Engineer: This site on Elongin-B offers an antibody a helix with greasy side chains beside strands that mix aromatic, polar and charged ones. How does an Fv cover the nonpolar surface while satisfying the polar groups?

The target sequence is: MDVFLLIRRGKTTIFADAKESSTVFELKLIIQGILKRPPDEQQLYKDDHLLDDSKTLGECGFTSQMALPQAPGIVGLAFREDEAFEDV

The starting Fv is: VH: QVHLVQSGAEVKEPGSSVTVSCKASGGSFLNHNYSWVRQAPGQGLEWMGGIYPIIGAPTSAQRFQGRVTFTADESTTTVYMDLSSLRSDDTAVYYCARADIIAVNETVLRATYVIESWGQGTLVTVSS VL: EIVMTQSPATLSLSSGERATLSCRASRSLFFGVAWYQQKPGQAPRLLIYDASKRATGFSARFAGSGSGTEFTLTISSLQSEDSAIYYCQQSSSWIPFTFGQGTKVEIK

The predicted pose of the binder on its target:
């Protein structure tokens, strides 16, 4: 089952697809391919909640029914050093 | 630059199994997807499946599920494809390939996968 | 699953002519297509990505275009080294990768 995501950090936006069964760690590998930061320097969020590497995207609430191409699921991204998402 | 070097050609009997290896070199890390694509004589490209070695969770195309296994050995930086219950229509060149994610567009980065790195191919012939 | 359909199956043209290869997806694609060139006895080679971006090492004679369900590869002045099979591949579903069945380009 496909899910569509907007991954946001500050002014950076990445549009990606993945599987509902993909893990948060696998999503960090995609982000590493683009932004060149390894998974251990990344934190991913749904709303205010930090996502666990071992959970699937579906377990985190990103289902094929809600994470659509025209209305993607929103994933917050913070690198270890920034005051990410909460300050905005 | 990654280099993908595959094992040599094989001649197999129907009903047997084959293992094709693919050694990655050139600074490759476990954080890449390695896919397998086959091509029967005179036919097109057919994706079979792949594996992310760091995750170890292989994915197979539906038509090969139950017959194909993908594994990785980090100590030798080698990925493997095992295909069982061979038939004459499994005669093909089997390619390993590394799929890389790239970003396109600069305003909103779109993640897309391309296959730039291909092994030399391994001919598997299933004779009767 | 997304089905990629290429046409024509074979395109036989004279040197210097314009070749037009078509690729149709069974559903709209959100990440474009890739095109690969394959010569006899060789592995495929990435030619175009994201529908229109040319890979390193290919002449500007190669141009990709299209969006949604319809994509085109054009070779503006066909040369003998362009004789090959060309495959399109959808990029929007990571796994499985889906290739079209190929278009063979021949020089008369």
């Amino acid at each position: 089952m496909d899910v569509f995501l907007l991954i946001r950090r500050g002014k950076t936006t990445i549009f990606a697809d993945a599987k509902e069964s993909s893990t948060v760690f696998e999503l960090k590998l995609i982000i590493q391919g683009i932004l060149k930061r390894p998974p251990d320097e990344q934190q991913l969020y749904k709303d205010d909640h930090l996502l666990d590497d071992s959970k699937t995207l579906g377990e985190c609430g990103f289902t094929s029914q809600m994470a659509l191409p025209q209305a993607p699921g929103i994933v917050g991204l913070a690198f270890r050093e920034d005051e990410a998402f909460e300050d905005v | 630059q990654v280099h993908l070097v595959q094992s040599g050609a094989e001649v197999k009997e129907p009903g047997s199994s084959v293992t094709v290896s693919c050694k990655a070199s050139g600074g490759s890390f476990l954080n890449h997807n390695y896919s397998w694509v086959r091509q029967a004589p005179g036919q097109g490209l057919e994706w079979m499946g792949g594996i992310y070695p760091i995750i170890g969770a292989p994915t197979s195309a539906q038509r090969f599920q139950g017959r194909v296994t993908f594994t990785a050995d980090e100590s030798t930086t080698t990925v493997y494809m095992d295909l069982s219950s061979l038939r004459s229509d499994d005669t093909a060149v089997y390619y390993c390939a590394r799929a890389d994610i790239i970003a396109v567009n600069e305003t909103v980065l779109r993640a897309t996968y391309v296959i730039e790195s291909w092994g030399q191919g391994t001919l598997v012939t299933v004779s009767s | 699953e997304i089905v990629m359909t290429q046409s024509p199956a074979t395109l036989s043209l004279s040197s210097g002519e314009r070749a037009t290869l078509s690729c149709r997806a069974s559903r709209s694609l959100f990440f474009g297509v890739a095109w690969y060139q394959q010569k006899p006895g060789q592995a495929p080679r990435l030619l175009i990505y994201d529908a229109s971006k040319r890979a390193t090492g290919f002449s500007a004679r190669f141009a990709g275009s299209g969006s949604g369900t319809e994509f085109t590869l054009t070779i503006s002045s066909l040369q003998s080294e362009d004789s090959a099979i060309y495959y399109c591949q959808q990029s929007s579903s990571w796994i499985p990768f889906t290739f079209g069945q190929g278009t063979k380009v021949e020089i008369k």

Analyst: Numbering runs sequentially along each chain. All structures and outcomes here come from computation, not from experiment. Initially, heavy-chain CDR-H2 rests on the target helix around F25 and L29, while CDR-H3 reaches from that helix to the strand carrying T13 and F15. Light-chain CDR-L1 and CDR-L3 meet the target around F4 and D17. Each variant is compared with its parent, the best design so far.

Engineer: What comes of heavy-chain A to K at position 57, in CDR-H2, with I to L at position 102, in CDR-H3?

Analyst: Predicted binding is essentially unchanged, so the parent stays. Neither residue at 57 engages the target, and leucine gives up only a faint touch on target I34. Heavy-chain A103 and A111 lose contacts while V108 gains one, with little net effect.

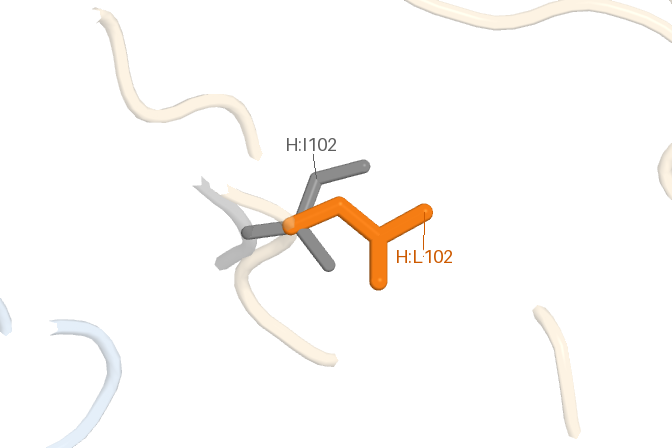
Heavy-chain I to L at position 102, with the old side chain gray and the new orange; target residues, blue in these close-ups, are too distant to appear here. Throughout, dashed lines are the polar contacts of just the one model drawn; the text follows the consensus of the predictions, so the two can differ.

Engineer: Suppose heavy-chain A to K at position 57 comes with light-chain W to V at position 94, in CDR-L3.

Analyst: That is expected to help, and both substitutions enter the parent. Tryptophan only grazes target D17, whereas the compact valine sits against D17, A18 and K19. The lysine still has no steady contact, so a better fit at 94 is the likelier cause, though this pair cannot establish it.

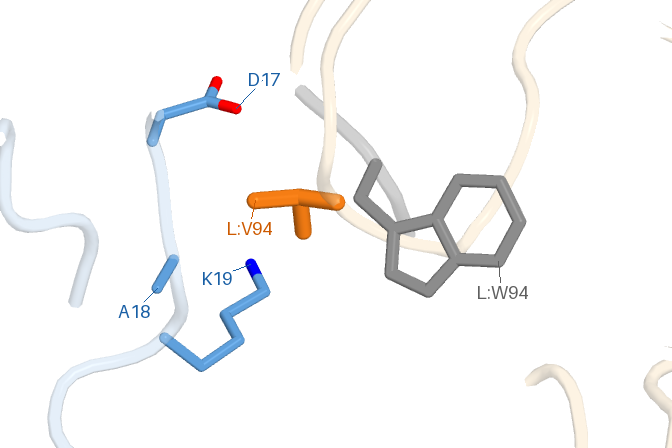
Light-chain W to V at position 94, with target D17, A18 and K19.

Engineer: How about heavy-chain N to E at position 31, in CDR-H1, plus A to V at position 111, in CDR-H3?

Analyst: Predicted binding is much weaker, and the pair is dropped. Glutamate lies against target Q32 as asparagine does. Valine keeps alanine's backbone hydrogen bond to target F15 and contact with A16, and adds I34. These contacts don't explain the loss; the new charge or the extra bulk could be responsible.

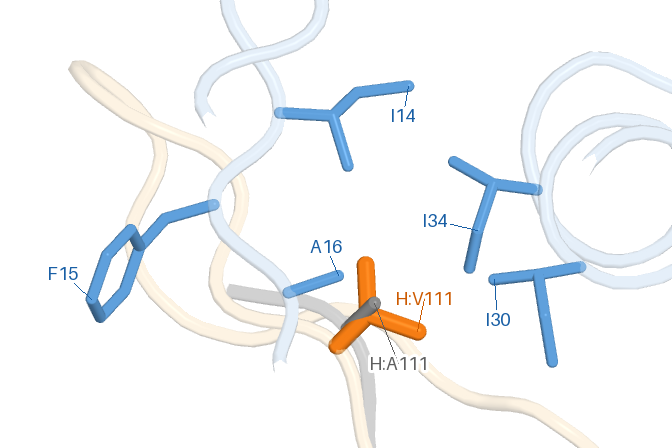
Heavy-chain A to V at position 111, with target F15, A16, I30 and I34.

Engineer: And heavy-chain Y to T at position 52, in CDR-H2?

Analyst: It is expected to hurt badly. The parent's tyrosine leans on target L29, and with threonine the complex cannot be placed reliably. A short side chain probably cannot replace the broad ring covering that leucine, so tyrosine stays.

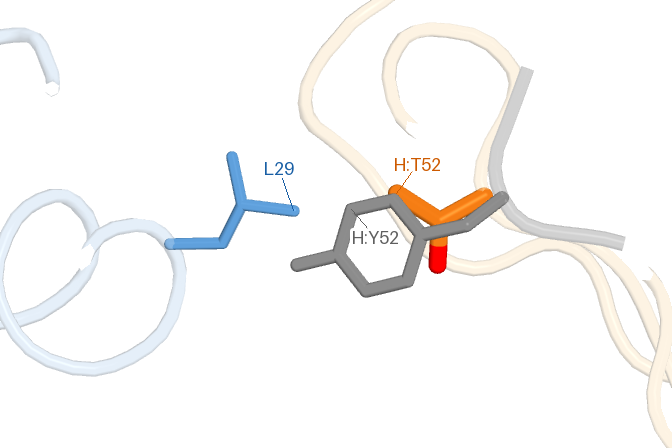
Heavy-chain Y to T at position 52, overlaid on the parent's pose, with target L29.

Engineer: Back in CDR-H3, what does heavy-chain R to N at position 110 do?

Analyst: It sharply weakens predicted binding. Arginine lies against target F15, where its long chain and flat charged end suit an aromatic neighbor. Asparagine has neither, which may be why no dependable binding mode emerges. The parent keeps arginine.

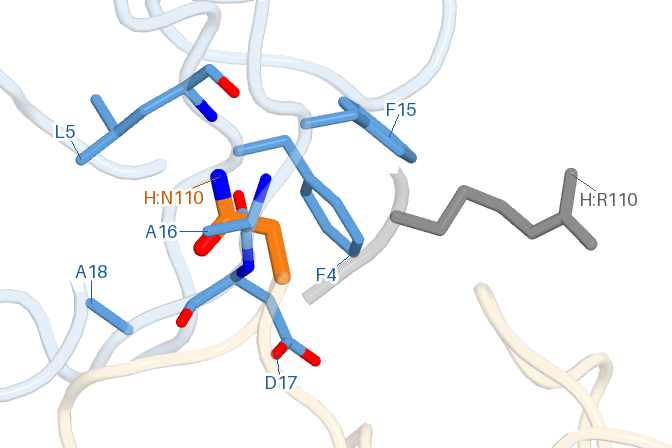
Heavy-chain R to N at position 110, superposed on the parent's pose, with target F4, F15 and D17.

Engineer: Next door, take heavy-chain L to Q at position 109.

Analyst: Much weaker binding is predicted, so leucine remains. Its backbone hydrogen-bonds to that of target T13 and F15, like a neighboring strand, while it nestles against I14. The glutamine variant has no trustworthy pose. Glutamine has the same backbone groups, so the likely trouble is a polar amide in a greasy spot.

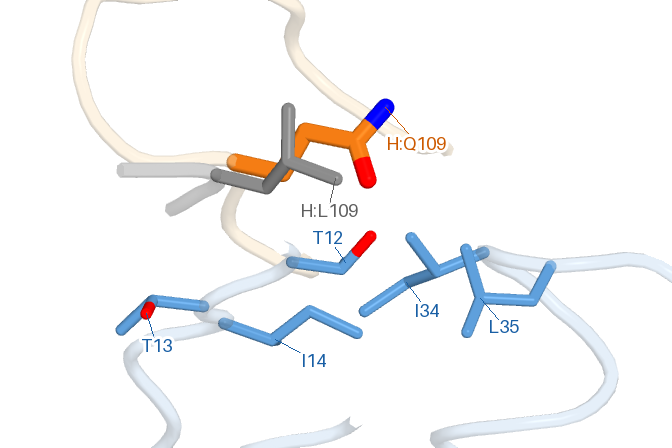
Heavy-chain L to Q at position 109, with target T13, I14 and I34.

Engineer: What about heavy-chain L to F at position 109 together with R to T at position 110?

Analyst: The pair is expected to hurt severely and is set aside. With the model unsure where the Fv sits, the parent's contacts along target T13 to F15 cannot be confirmed. Phenylalanine may be too bulky, or threonine too short to cover F15; their effects cannot be separated.

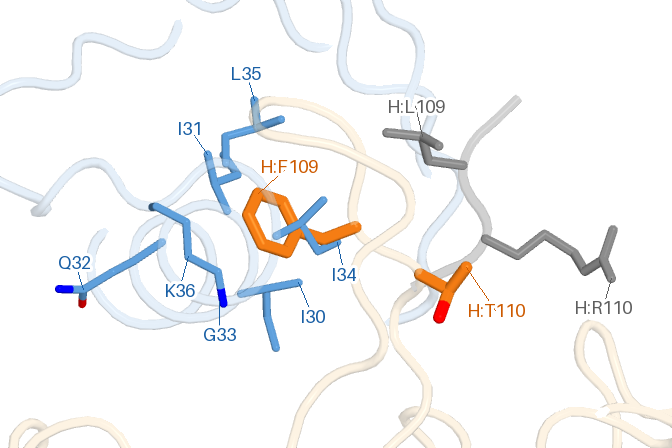
Heavy-chain L to F at position 109 and R to T at position 110, laid on the parent's pose, with target I30 through K36.

Engineer: How does heavy-chain A to H at position 111 fare?

Analyst: Predicted binding falls steeply, and the orientation becomes uncertain. The parent's alanine sits by target A16 and pairs its backbone with F15. That close approach probably leaves little room for a ring, a reading consistent with the earlier valine variant. Alanine is retained.

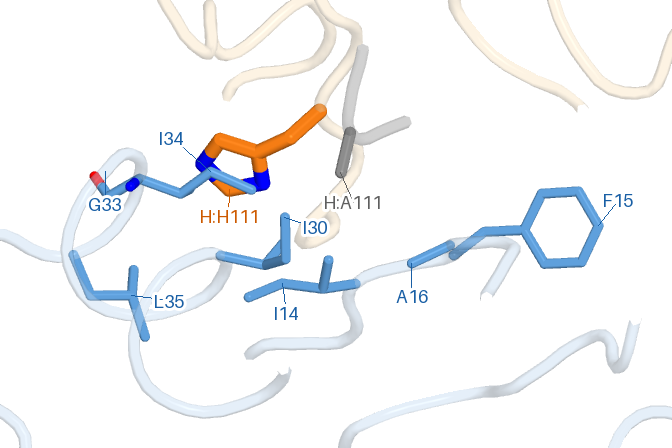
Heavy-chain A to H at position 111, overlaid on the parent's pose, with target F15, A16, I30 and I34.

Engineer: Consider heavy-chain V to P at position 108, in the same loop.

Analyst: Proline is expected to hurt greatly and is not kept. Valine rests on target T13, while the variant finds no convincing arrangement. Valine favors an extended backbone; proline restricts it and lacks an amide hydrogen, so it may distort the adjoining strand pairing.

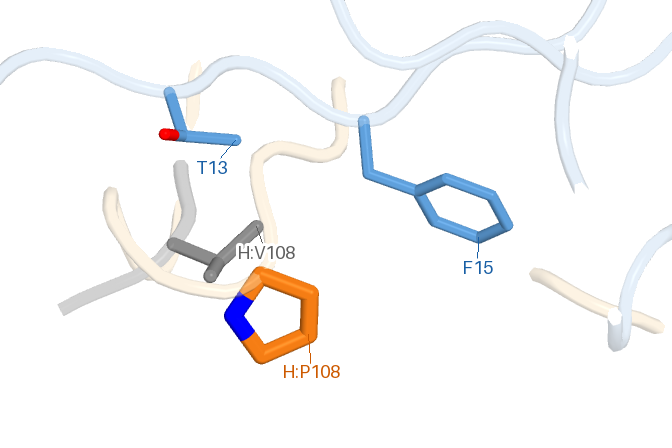
Heavy-chain V to P at position 108, superposed on the parent's pose, with target T13 and F15.

Engineer: What happens with light-chain V to S at position 94?

Analyst: Predicted binding is stronger, and this variant becomes the parent. Serine lets go of target K19 but stays against D17 and A18, and its backbone now hydrogen-bonds to D17. Since the bond comes from the main chain, a small polar residue presumably lets the loop settle more comfortably beside the aspartate.

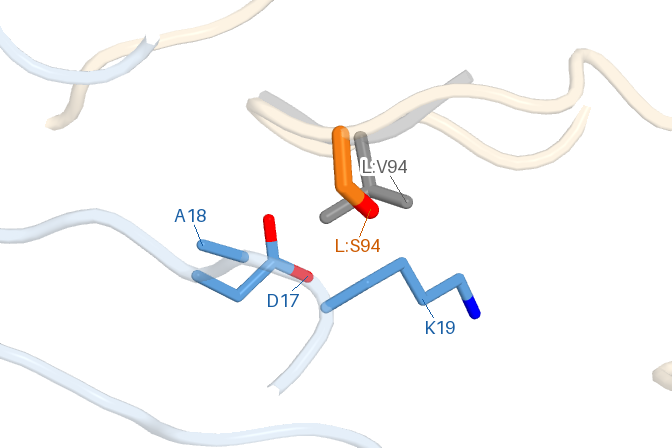
Light-chain V to S at position 94, with target D17, A18 and K19.

Engineer: Now take heavy-chain S to T at position 28, in CDR-H1, and I to Y at position 101, in CDR-H3.

Analyst: Together they are expected to hurt, so neither is adopted. Position 28 stays clear of the target. Isoleucine covers target I30, G33 and I34, whereas tyrosine misses G33. Despite gains elsewhere, heavy-chain Y113 leaves target I30 and light-chain S94 loses its hydrogen bond, suggesting a shifted fit.

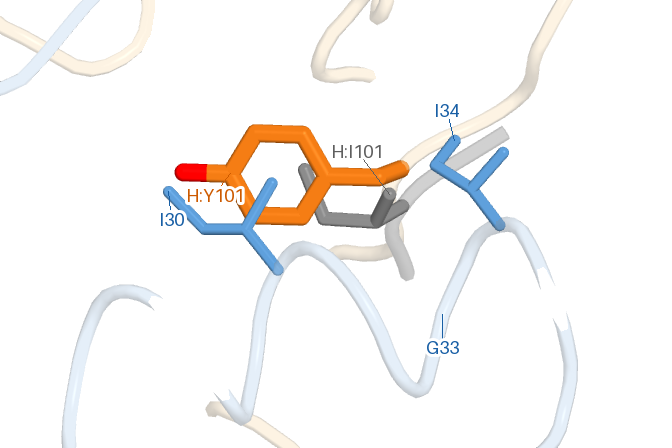
Heavy-chain I to Y at position 101, with target I30, G33 and I34.

Engineer: In CDR-L1, what follows from light-chain F to S at position 30?

Analyst: Far weaker predicted binding, with no well-defined complex. Phenylalanine lies against target F4 and P69, both good partners for an aromatic ring. Serine probably leaves that nonpolar patch uncovered, and the parent stands.

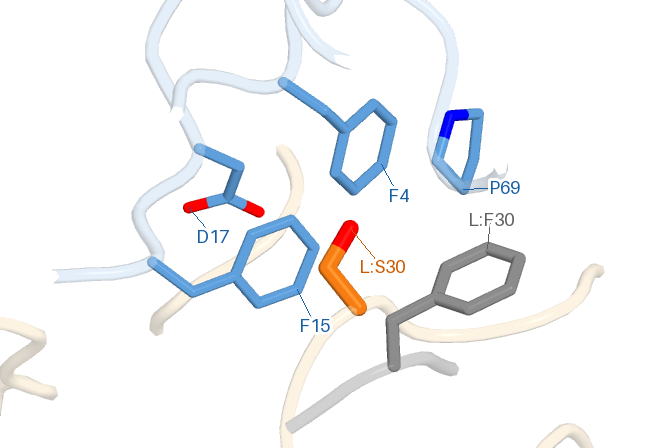
Light-chain F to S at position 30, laid on the parent's pose, with target F4 and P69.

Engineer: Suppose heavy-chain A to H at position 99, in CDR-H3, accompanies I to Y at position 101.

Analyst: Predicted binding drops markedly, and both are discarded. Neither residue at 99 engages the target, and tyrosine holds only I30 of isoleucine's three target partners. Heavy-chain I55 also leaves target F25, and Y113 leaves I30. The two larger rings may unsettle the loops, though their shares are unknown.

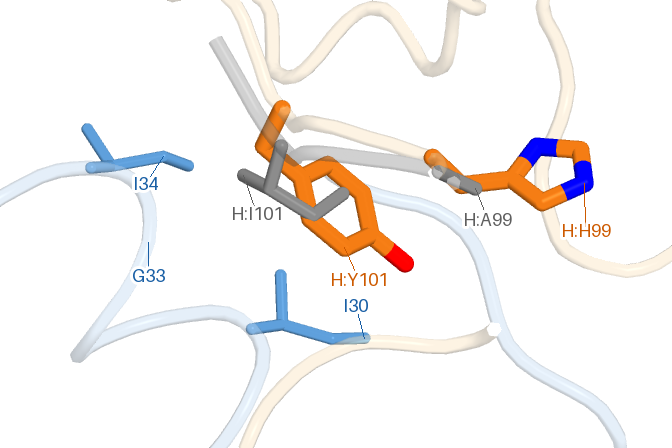
Heavy-chain I to Y at position 101 and A to H at position 99, with target I30, G33 and I34.

Engineer: And heavy-chain I to Y at position 101 alone?

Analyst: By itself it is expected to hurt heavily, so isoleucine stays. Tyrosine reaches all three target partners, and heavy-chain N31 gains a hydrogen bond to target Q32, yet heavy-chain Y113 again loses target I30. The ring may crowd that neighbor out. The contacts don't explain why the penalty is milder alongside threonine at 28.

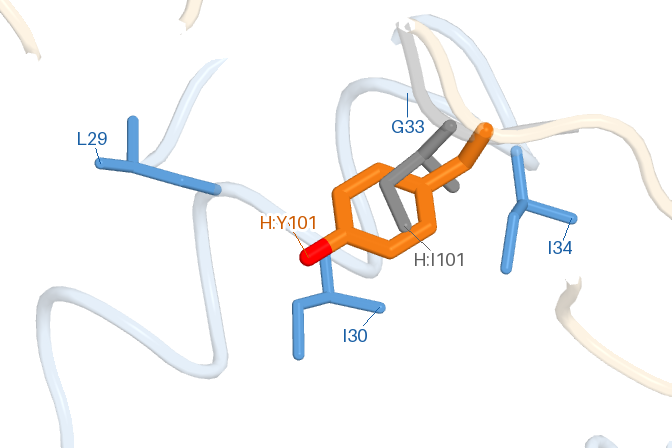
Heavy-chain I to Y at position 101, with target L29, I30, G33 and I34.

Engineer: Within CDR-H3, how do heavy-chain D to E at position 100 and I to L at position 102 turn out?

Analyst: Predicted binding is weaker, leaving the parent in place. Neither new residue holds the target, and the light touch of 102 on target I34 disappears. Farther off, light-chain S93 loses a hydrogen bond to target D17, and S94 loosens from D17 and A18. Even conservative substitutions may act indirectly through loop shape.

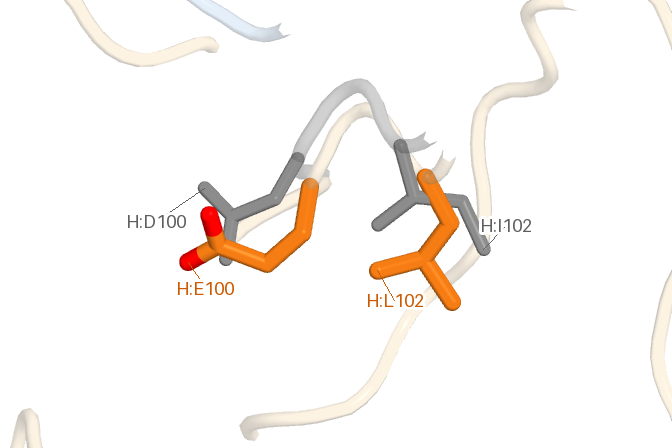
Heavy-chain I to L at position 102 and D to E at position 100, with no target residue near enough to draw.

Engineer: What about light-chain F to Y at position 97, in CDR-L3?

Analyst: The added hydroxyl is expected to hurt a great deal and is not carried forward. Neither ring contacts the target steadily, but heavy-chain Y113 loses target I30. This part of CDR-L3 usually abuts the heavy chain, so the hydroxyl may disturb support for CDR-H3.

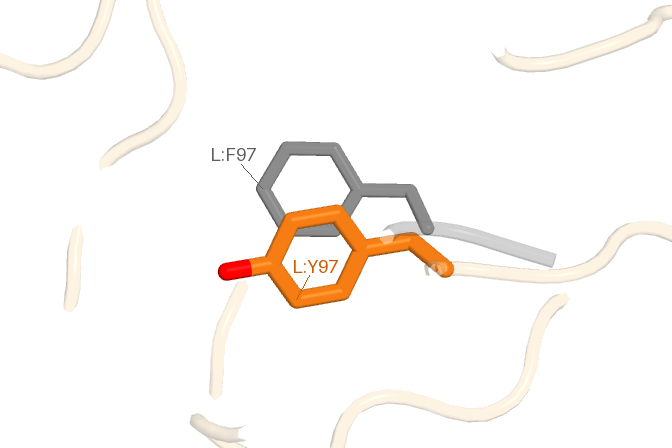
Light-chain F to Y at position 97, with no target residue within drawing range.

Engineer: And heavy-chain N to Y at position 33, in CDR-H1, with I to Y at position 101?

Analyst: Predicted binding is far weaker, so the parent is unchanged. Position 33 makes no lasting contact either way, and Y101 keeps isoleucine's partners. Heavy-chain Y113 loses target I30, as in every Y101 variant, and light-chain S93 loses a hydrogen bond to target D17. The second tyrosine offers no apparent rescue.

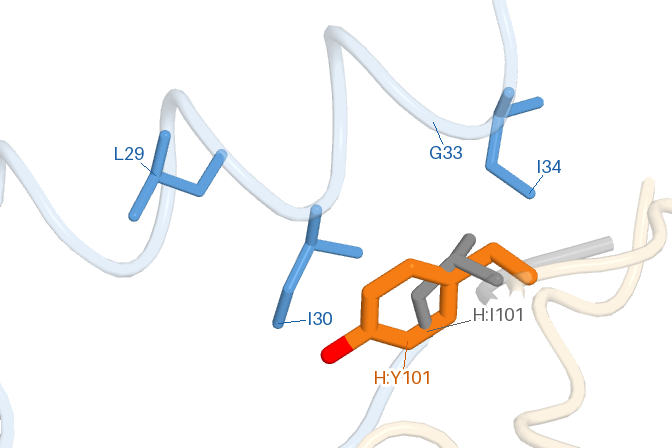
Heavy-chain I to Y at position 101, with target L29, I30, G33 and I34.

Engineer: Which design is best overall?

Analyst: The one with heavy-chain A to K at position 57 and light-chain W to S at position 94, reached through valine. Its predicted binding is much stronger than the start's, and its interface is confidently modelled.

Its sequence is: VH: QVHLVQSGAEVKEPGSSVTVSCKASGGSFLNHNYSWVRQAPGQGLEWMGGIYPIIGKPTSAQRFQGRVTFTADESTTTVYMDLSSLRSDDTAVYYCARADIIAVNETVLRATYVIESWGQGTLVTVSS VL: EIVMTQSPATLSLSSGERATLSCRASRSLFFGVAWYQQKPGQAPRLLIYDASKRATGFSARFAGSGSGTEFTLTISSLQSEDSAIYYCQQSSSSIPFTFGQGTKVEIK

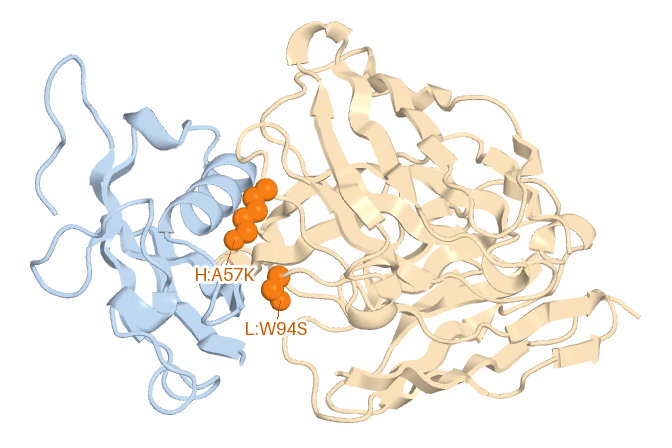
The whole final complex, with the target pale blue, the binder pale orange and side chains that differ from the start as orange spheres.

Engineer: So what does this target want from a binder?

Analyst: The predictions favor an extended heavy-chain CDR-H3 paired with the target strand at T13 to F15: valine at 108, nonpolar leucine at 109, long arginine at 110 and small alanine at 111. On the helix, they favor heavy-chain aromatic Y52 against target L29, and aliphatic I101 with Y113 against target I30. Heavy-chain I54 and I55 add nonpolar cover, though neither is varied here.

Light-chain F30 and F31 supply rings against target F4, and R27 forms a salt bridge with target D2. Beside target D17, the predictions favor small hydrogen-bonding residues, light-chain S93 and S94.

They disfavor shrinking heavy-chain 52, heavy-chain 110 or light-chain 30. In the heavy chain, they also argue against proline at 108, a polar amide at 109, and rings at 101 or 111. Even away from the target, a hydroxyl on light-chain F97 is expected to be costly.